Designing a nanobody against a mycobacterial haemophore

The target is a haemophore haem-binding domain-containing protein from Mycobacteriaceae.

Target sequence: MGSAFAGALAAAMLCGSAGTAAAAPAGCTAADLARVSASVATDTETYLTAHSDVNEFFTSLKTMPAEQVQSSVESYMDSHPQVHDDLKKIRQPRNDLQKRCNWSSDELPD

Starting nanobody, numbered sequentially: EVQLVESGGGVVQPGGSLRLSCVASRIFSIFDPMAWYRQTPGNQRDWLATIVFDGSTYYADSVKGRFTVSRDNAKNTVYLQMNSLRPEDTALYYCRDGFDKYWGQGTLVTVSS

Structure prediction before any mutation:
């Protein structure tokens, strides 16, 4: 409430000076990544709830011998290409964010 | 186009530690299984560890208790913390995206006195 009270007098002079630096493109913050990631998680939960066979498969990994887990997931995706495609589509908003924000070049320096 | 980039390899003495990183050029689904493998010359790649969408981790017996796989979804990065390294851990270490079936190019770990 206090900022609205004072901002009318100086807001225009201050807004232009800080926001134009080499800041990330709009919608490319850590919070944006978290928000889109949470949306993808929610959509995945909805998908698994609607496709009980897929949900049962991923649930079964917890009781599987550990050395079989990786190969079992890869084999499942090979034999269920529609599930693979559906999960790719659910990820698409996060992939779009990565491309728009150019995060593919985020190898850590020094 | 680079899909997965491993880093953090190097030369270390027995008993030492290293942390490997795998950065994806594509955003991970939080449901992608990510794994670490290693390979010595003349041998097949050996599975070491897997992390699954719910954060559950799985380890080969040869590294259980010494290696820890983890993931930072905000950074699209998977880590392999390697403790108590032994000369037989000398290998080229690979990250694998089990969902889209990509390999990284590998990072070399050498454990020698």
């Amino acid at each position: 409430m206090g900022s609205a009270f004072a901002g009318a007098l100086a807001a225009a002079m201050l807004c232009g000076s800080a926001g134009t630096a080499a800041a990330a493109p709009a919608g490319c913050t850590a919070a944006d990544l978290a928000r889109v990631s949470a949306s993808v998680a929610t959509d995945t939960e909805t998908y698994l709830t609607a496709h009980s066979d897929v949900n049962e498969f991923f649930t079964s990994l917890k009781t599987m011998p550990a050395e079989q887990v990786q190969s079992s997931v890869e084999s499942y995706m090979d034999s269920h290409p529609q599930v693979h495609d559906d999960l790719k589509k659910i990820r698409q908003p996060r992939n779009d964010l990565q491309k728009r924000c150019n995060w593919s070049s985020d190898e850590l320096p020094d | 186009e680079v899909q997965l980039v491993e880093s953090g390899g190097g030369v270390v003495q027995p008993g030492g530690s290293l942390r490997l990183s795998c950065v994806a050029s594509r955003i991970f689904s939080i449901f992608d299984p990510m794994a670490w493998y290693r390979q010595t010359p003349g041998n097949q790649r050996d599975w070491l560890a897997t992390i699954v969408f719910d954060g559950s981790t799985y380890y080969a017996d040869s590294v259980k208790g010494r290696f820890t796989v983890s993931r930072d979804n905000a950074k699209n990065t998977v880590y392999l913390q390697m403790n108590s390294l032994r000369p037989e851990d000398t290998a080229l270490y690979y990250c694998r995206d089990g969902f889209d079936k990509y390999w990284g190019q590998g990072t070399l770990v050498t454990v020698s006195s």

All structures and binding outcomes here are computed predictions, not measurements.

Problem: I'm tempted to drop the binder change K101L. Would I miss a better predicted binder?

Solution: No, predicted binding falls sharply. Binder Lys101, in CDR3, forms a salt bridge with target Asp78, whereas the variant has no reliable pose. A greasy leucine may suit this acidic patch poorly. The starting design remains the current lead.

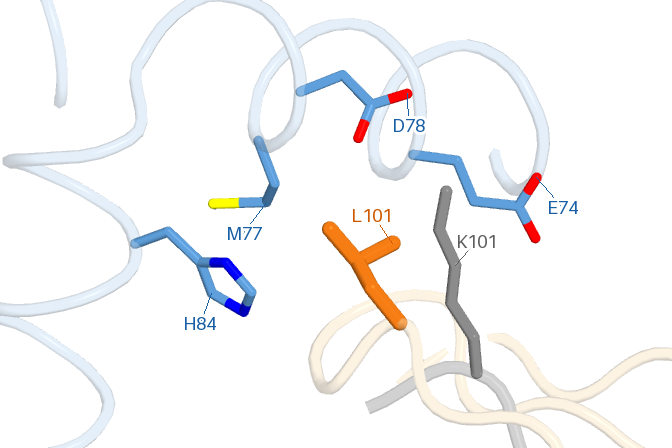
K101L near target Glu74 and Asp78, with the old side chain gray, the new one orange and target residues blue. In every panel, a dashed line is a polar contact in that particular model; a bond that most other predictions lack is treated as absent in the text.

Problem: Is F31Y+D32L predicted to bind better or worse than the current lead?

Solution: Worse. In CDR1, Phe31 rests on target Thr44 and Asp32 pairs with target Arg91. The variant cannot be placed confidently; the added hydroxyl or the lost charge could be responsible.

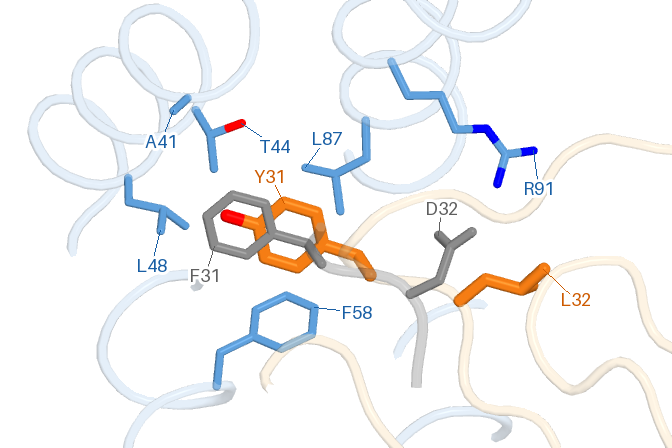
F31Y+D32L near target Thr44 and Arg91.

Problem: In what direction, if any, does F99L+K101D move predicted binding?

Solution: Steeply downward. Binder Phe99 nestles among target Met77, His84, Leu87, Lys88 and Arg91. Leucine may underfill that space, while binder Asp101 could repel target Asp78, but no dependable pose emerges.

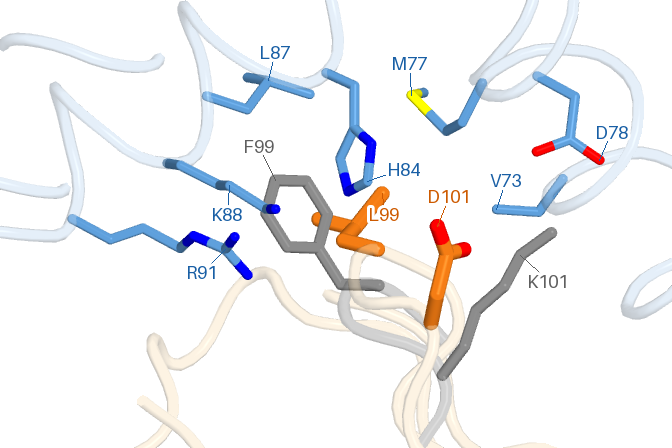
F99L+K101D near target Met77, Asp78 and Leu87.

Problem: Would dropping S56N+Y58S+F99Y+K101Y mean missing a better predicted binder?

Solution: No, it fares far worse. In CDR2, Ser56 hydrogen-bonds to target Lys62, and Tyr58 covers target Leu61, Ala66 and Val69. Both are replaced alongside two CDR3 contact residues, leaving the pose and the cause uncertain.

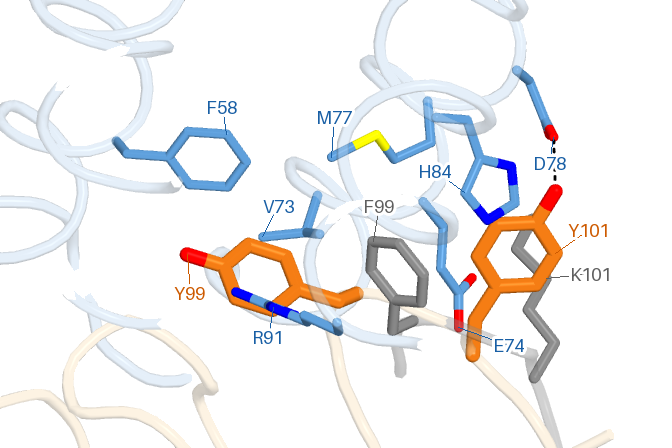
F99Y+K101Y near target Met77, Asp78 and His84.

Problem: Is D32N+D54L+Y58E+D100F expected to bind better or worse than the current lead?

Solution: Far worse. Binder Asp54 and Asp100 only graze the target. Neutralizing binder Asp32 or putting glutamate beside target Leu61 and Val69 may matter more, though there is no trustworthy pose to check.

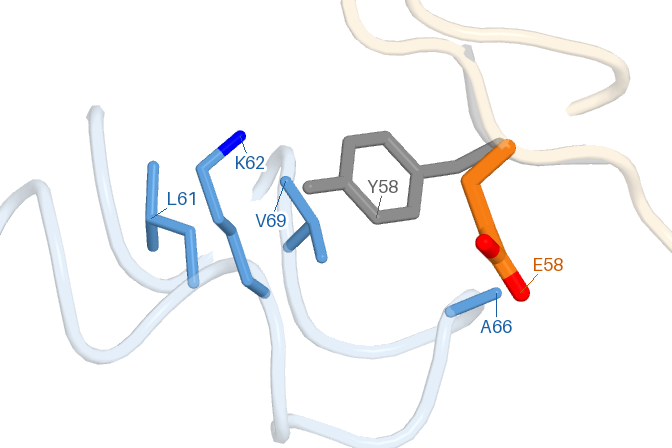
Y58E, laid onto the earlier pose, near target Leu61 and Val69.

Problem: Which way, if any, does I30F+Y58R move predicted binding?

Solution: Upward, making this the current lead. Binder Phe30 reaches target Ala41, where isoleucine has no steady contact. Binder Arg58 trades some of tyrosine's packing for hydrogen bonds to the backbone of target Leu61, Lys62 and Met64; arginine suits the carbonyls exposed at a helix end. The pose also shifts, and neither change earns sole credit.

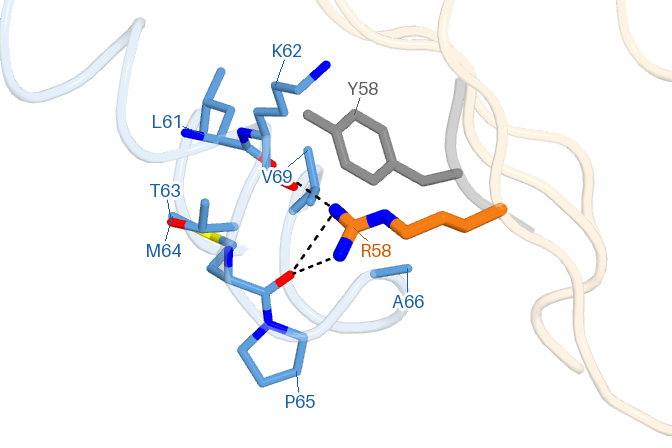
Y58R near target Leu61, Lys62 and Met64.

Problem: I'm tempted to drop F31L. Would I miss a better predicted binder?

Solution: Yes, predicted binding improves, and it becomes the current lead. Binder Phe31 touches target Thr44 and Phe58; leucine touches target Leu48 and Phe58. The smaller, branched side chain may fit this hydrophobic patch better. Binder Ser29 also gains a hydrogen bond to target Arg91.

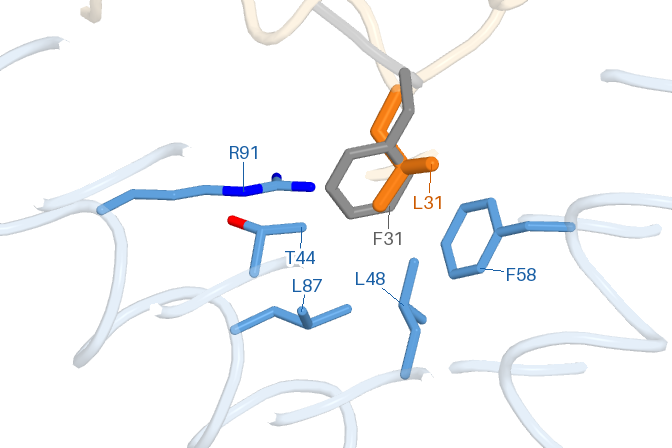
F31L near target Thr44, Leu48 and Phe58.

Problem: Is D97E predicted to bind better or worse than the current lead?

Solution: Neither; it is about the same and is not kept. Either acid at this CDR3 position merely brushes target Gln70.

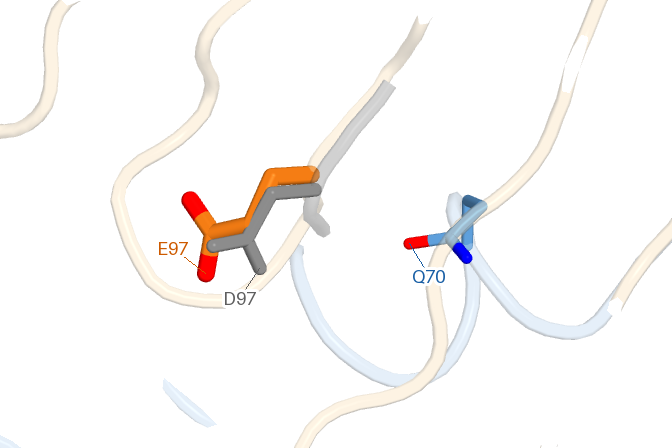
D97E near target Gln70.

Problem: In what direction, if any, does F53W+S56W+R58V+F99Q move modelled binding?

Solution: Far downward. Both tryptophans find target Lys62, but binder Val58 cannot make arginine's hydrogen bonds. Binder Gln99 hydrogen-bonds to target Arg91 yet keeps only target Met77 among phenylalanine's packing partners. The added contacts apparently cannot repay these losses.

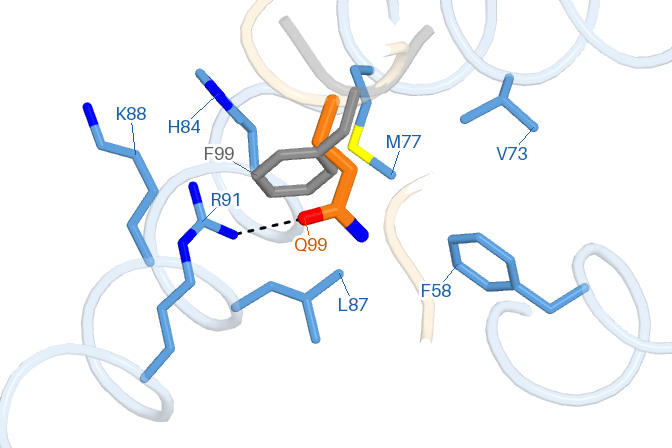
F99Q near target Met77, His84 and Arg91.

Problem: Would discarding P33W cost me a better predicted binder?

Solution: No, predicted binding drops steeply. Binder Pro33 sits against target Leu61, Val69, Gln70 and Val73. Tryptophan yields no convincing pose, probably because it crowds this spot or reshapes CDR1.

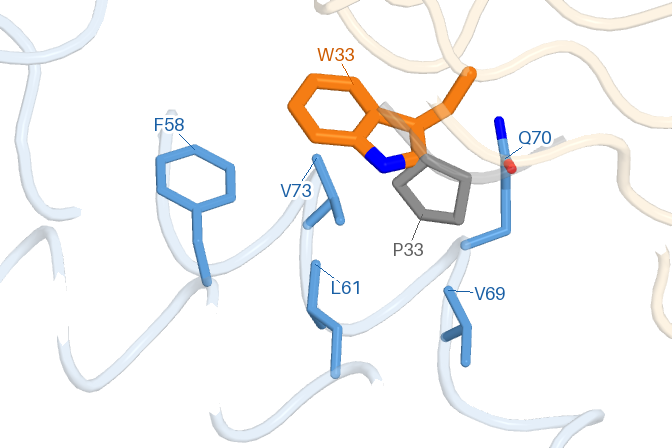
P33W near target Val69, Gln70 and Val73.

Problem: Is F53H+D97I+G98R+F99R expected to bind better or worse than the current lead?

Solution: Much worse. Binder Phe53 touches target Thr59, the Gly98 backbone bonds to target Gln70, and Phe99 fills a largely hydrophobic site. Two bulky, charged arginines plausibly disrupt CDR3, though the variant's placement is uncertain.

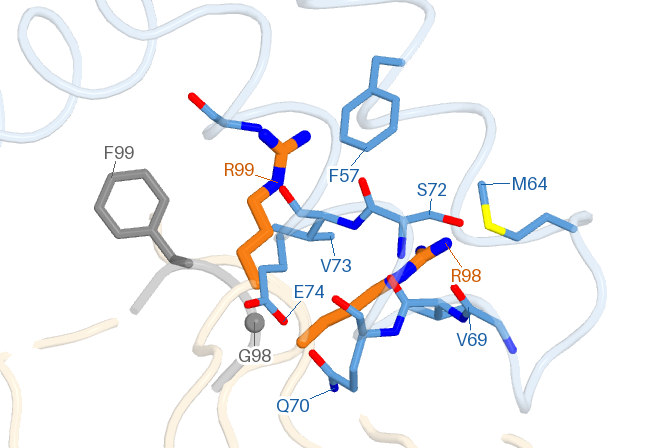
G98R+F99R, laid onto the earlier pose, near target Gln70, Val73 and Met77.

Problem: Which way, if any, does I27L+S29L+L31P+D32S move predicted binding?

Solution: Downward. Both new leucines find packing partners, and binder Pro31 still meets target Leu48 and Phe58. However, target Arg91 loses its hydrogen bond with binder Ser29 and its salt bridge with binder Asp32. Proline may also strain CDR1.

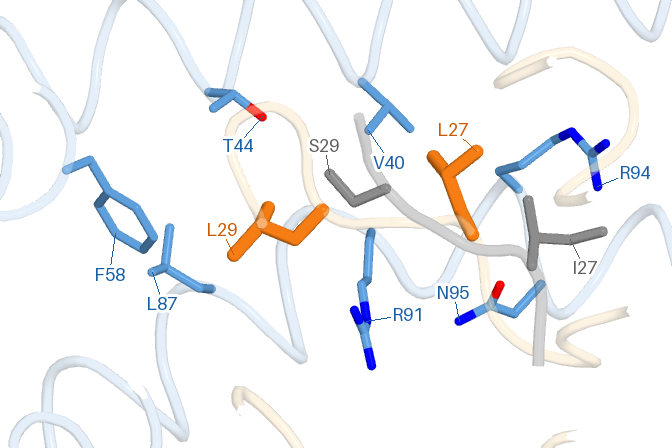
I27L+S29L near target Val40, Leu87 and Arg91.

Problem: I'm tempted to drop S29H+V52I+D97E+K101G. Would I miss a better predicted binder?

Solution: Yes, it fares better and becomes the current lead. Binder His29 reaches further than serine, hydrogen-bonding to target Thr44 and resting against Leu87 and Arg91. Binder Ile52 packs against target Leu61 and Lys62, which valine only skims, and the binder's Glu97 backbone bonds to target Gln70. Together, these gains seem to outweigh losing the salt bridges to target Asp78 and Arg91.

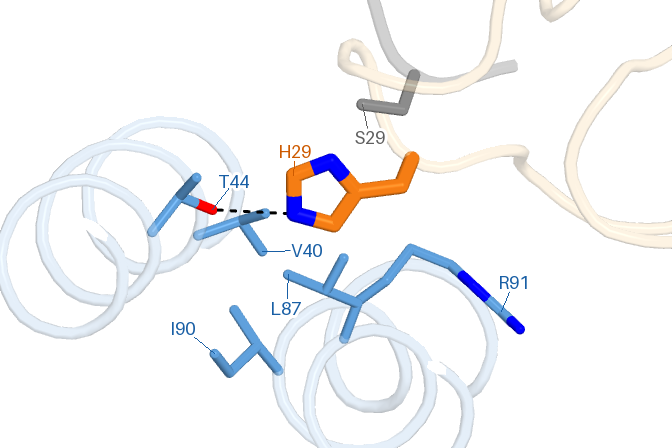
S29H near target Thr44, Leu87 and Arg91.

Problem: Is I27Q+G98M predicted to bind better or worse than the current lead?

Solution: Far worse. Binder Gln27 gains a hydrogen bond to target Arg94 but loses isoleucine's contact with target Gln98. Binder Met98 presses on target Gln70 and Val73, and glycine's backbone bond to target Glu74 disappears, suggesting crowding.

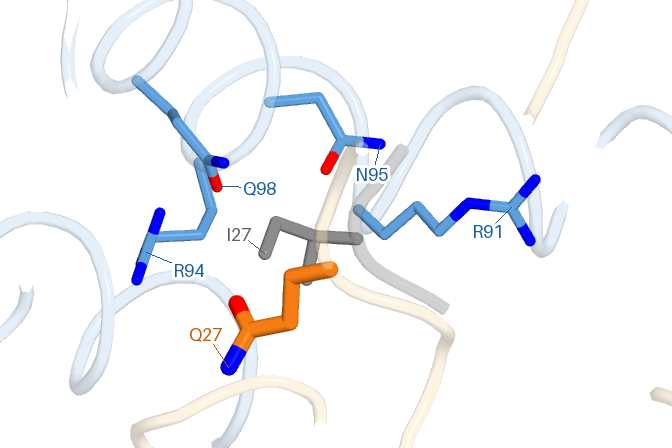
I27Q near target Arg94, Asn95 and Gln98.

Problem: In what direction, if any, does G98N move predicted binding?

Solution: Sharply downward. Like methionine, asparagine meets target Gln70 and Val73 and forfeits the bond to target Glu74. Binder Pro33 also loses its backbone bond to target Gln70. This lone change suggests that only glycine lets CDR3 lie close enough to the helix.

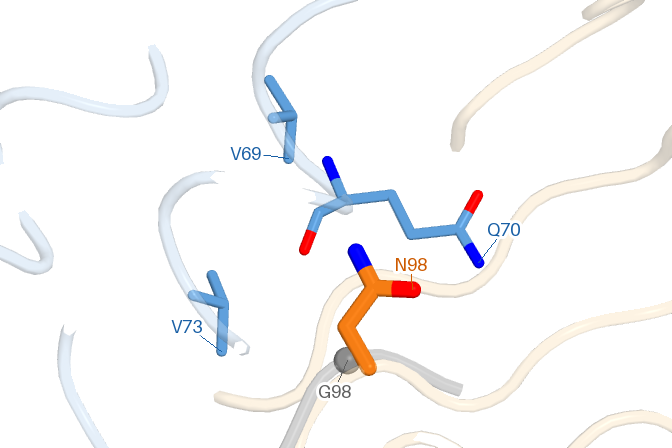
G98N near target Gln70 and Val73.

Problem: Would leaving out T50R mean missing a better predicted binder?

Solution: No, predicted binding is about the same, so the current lead stays. Arginine keeps threonine's contact with target Val69 and adds Ala66, but binder Arg58 loses its bonds to the target backbone, perhaps cancelling the gain.

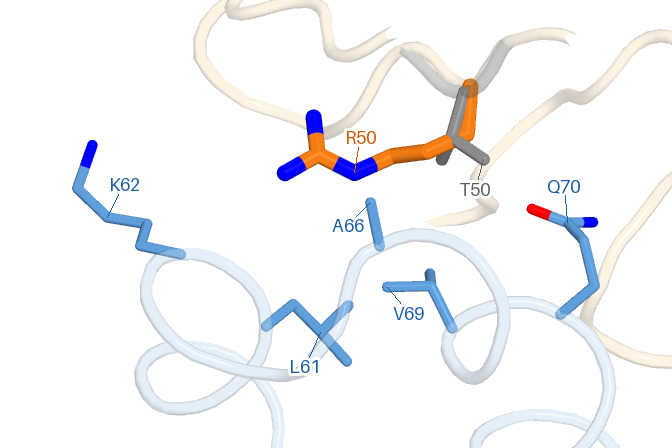
T50R near target Ala66 and Val69.

Problem: Is L31W+F99M expected to bind better or worse than the current lead?

Solution: Worse. Binder position 31 loses target Leu48, position 99 loses target Phe58 and Val73, and His29 pulls away from target Thr44 and Leu87. Both replacements are hydrophobic, so shape probably matters too.

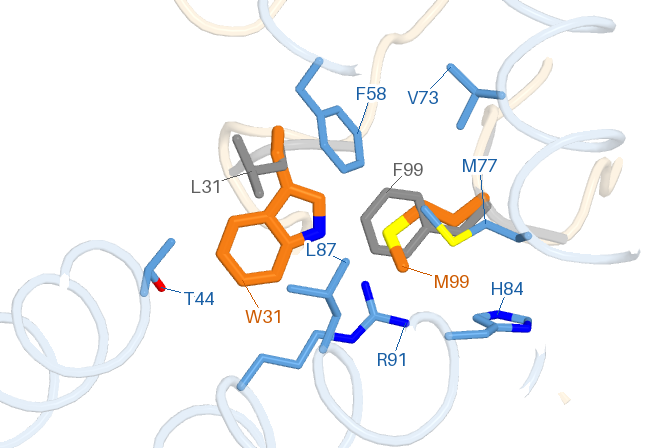
L31W+F99M near target Phe58, Met77 and Leu87.

Problem: Which way, if any, does I27A+T50L+S56Q+G98I move modelled binding?

Solution: Far downward. Binder Ala27 loses target Gln98, Leu50 adds target Gln70, and position 56 stays peripheral. Binder Ile98 gives up the backbone bond to target Glu74 and, given G98N, is the likeliest cause.

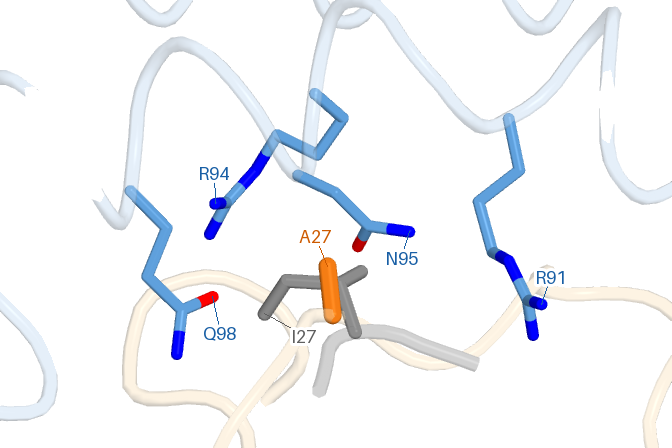
I27A near target Arg94 and Gln98.

Problem: I'm tempted to drop F30L+S56L+R58F+G101D. Would I miss a better predicted binder?

Solution: No, predicted binding declines greatly. The pose shifts, binder position 30 loses target Thr44, and binder Phe58 offers packing in place of arginine's hydrogen bonds. Binder Leu56 makes little contact, while Asp101 lies near target Glu74 and Asp78, which probably repel it.

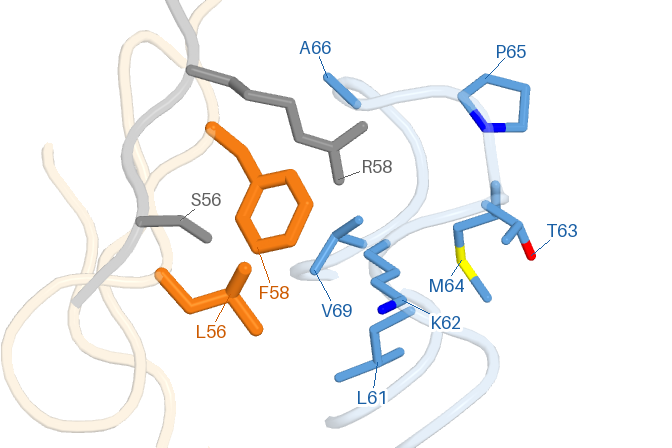
S56L+R58F near target Leu61, Lys62 and Ala66.

The best design carries S29H+I30F+F31L+V52I+Y58R+D97E+K101G and is predicted to bind far better than the start, with a confidently modelled interface.

Final sequence: EVQLVESGGGVVQPGGSLRLSCVASRIFHFLDPMAWYRQTPGNQRDWLATIIFDGSTRYADSVKGRFTVSRDNAKNTVYLQMNSLRPEDTALYYCREGFDGYWGQGTLVTVSS

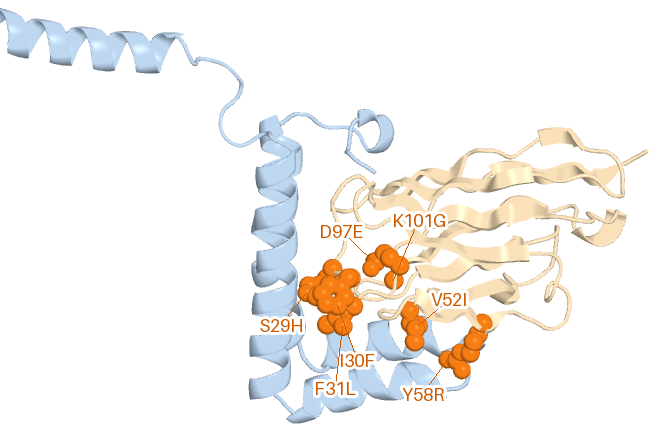
The final complex, with the target pale blue, the binder pale orange and side chains that differ from the start as orange spheres.

The predictions favor closely fitted hydrophobic side chains against the target's helices: binder Leu31 on target Leu48 and Phe58, Pro33 on target Val69 and Val73, and Phe99 among target Phe58, Val73, Met77 and Leu87. They also favor binder Gly98, whose backbone bonds to target Glu74.

Around this core, they favor binder His29 and Phe30 by target Thr44, Ile52 by target Leu61, and Arg58 donating hydrogen bonds to the target backbone, although these changes are supported only in combination. They disfavor bulk at binder position 33, side chains at 98, replacements for Phe99, and leucine or aspartate at 101, beside the target's acidic Glu74 and Asp78.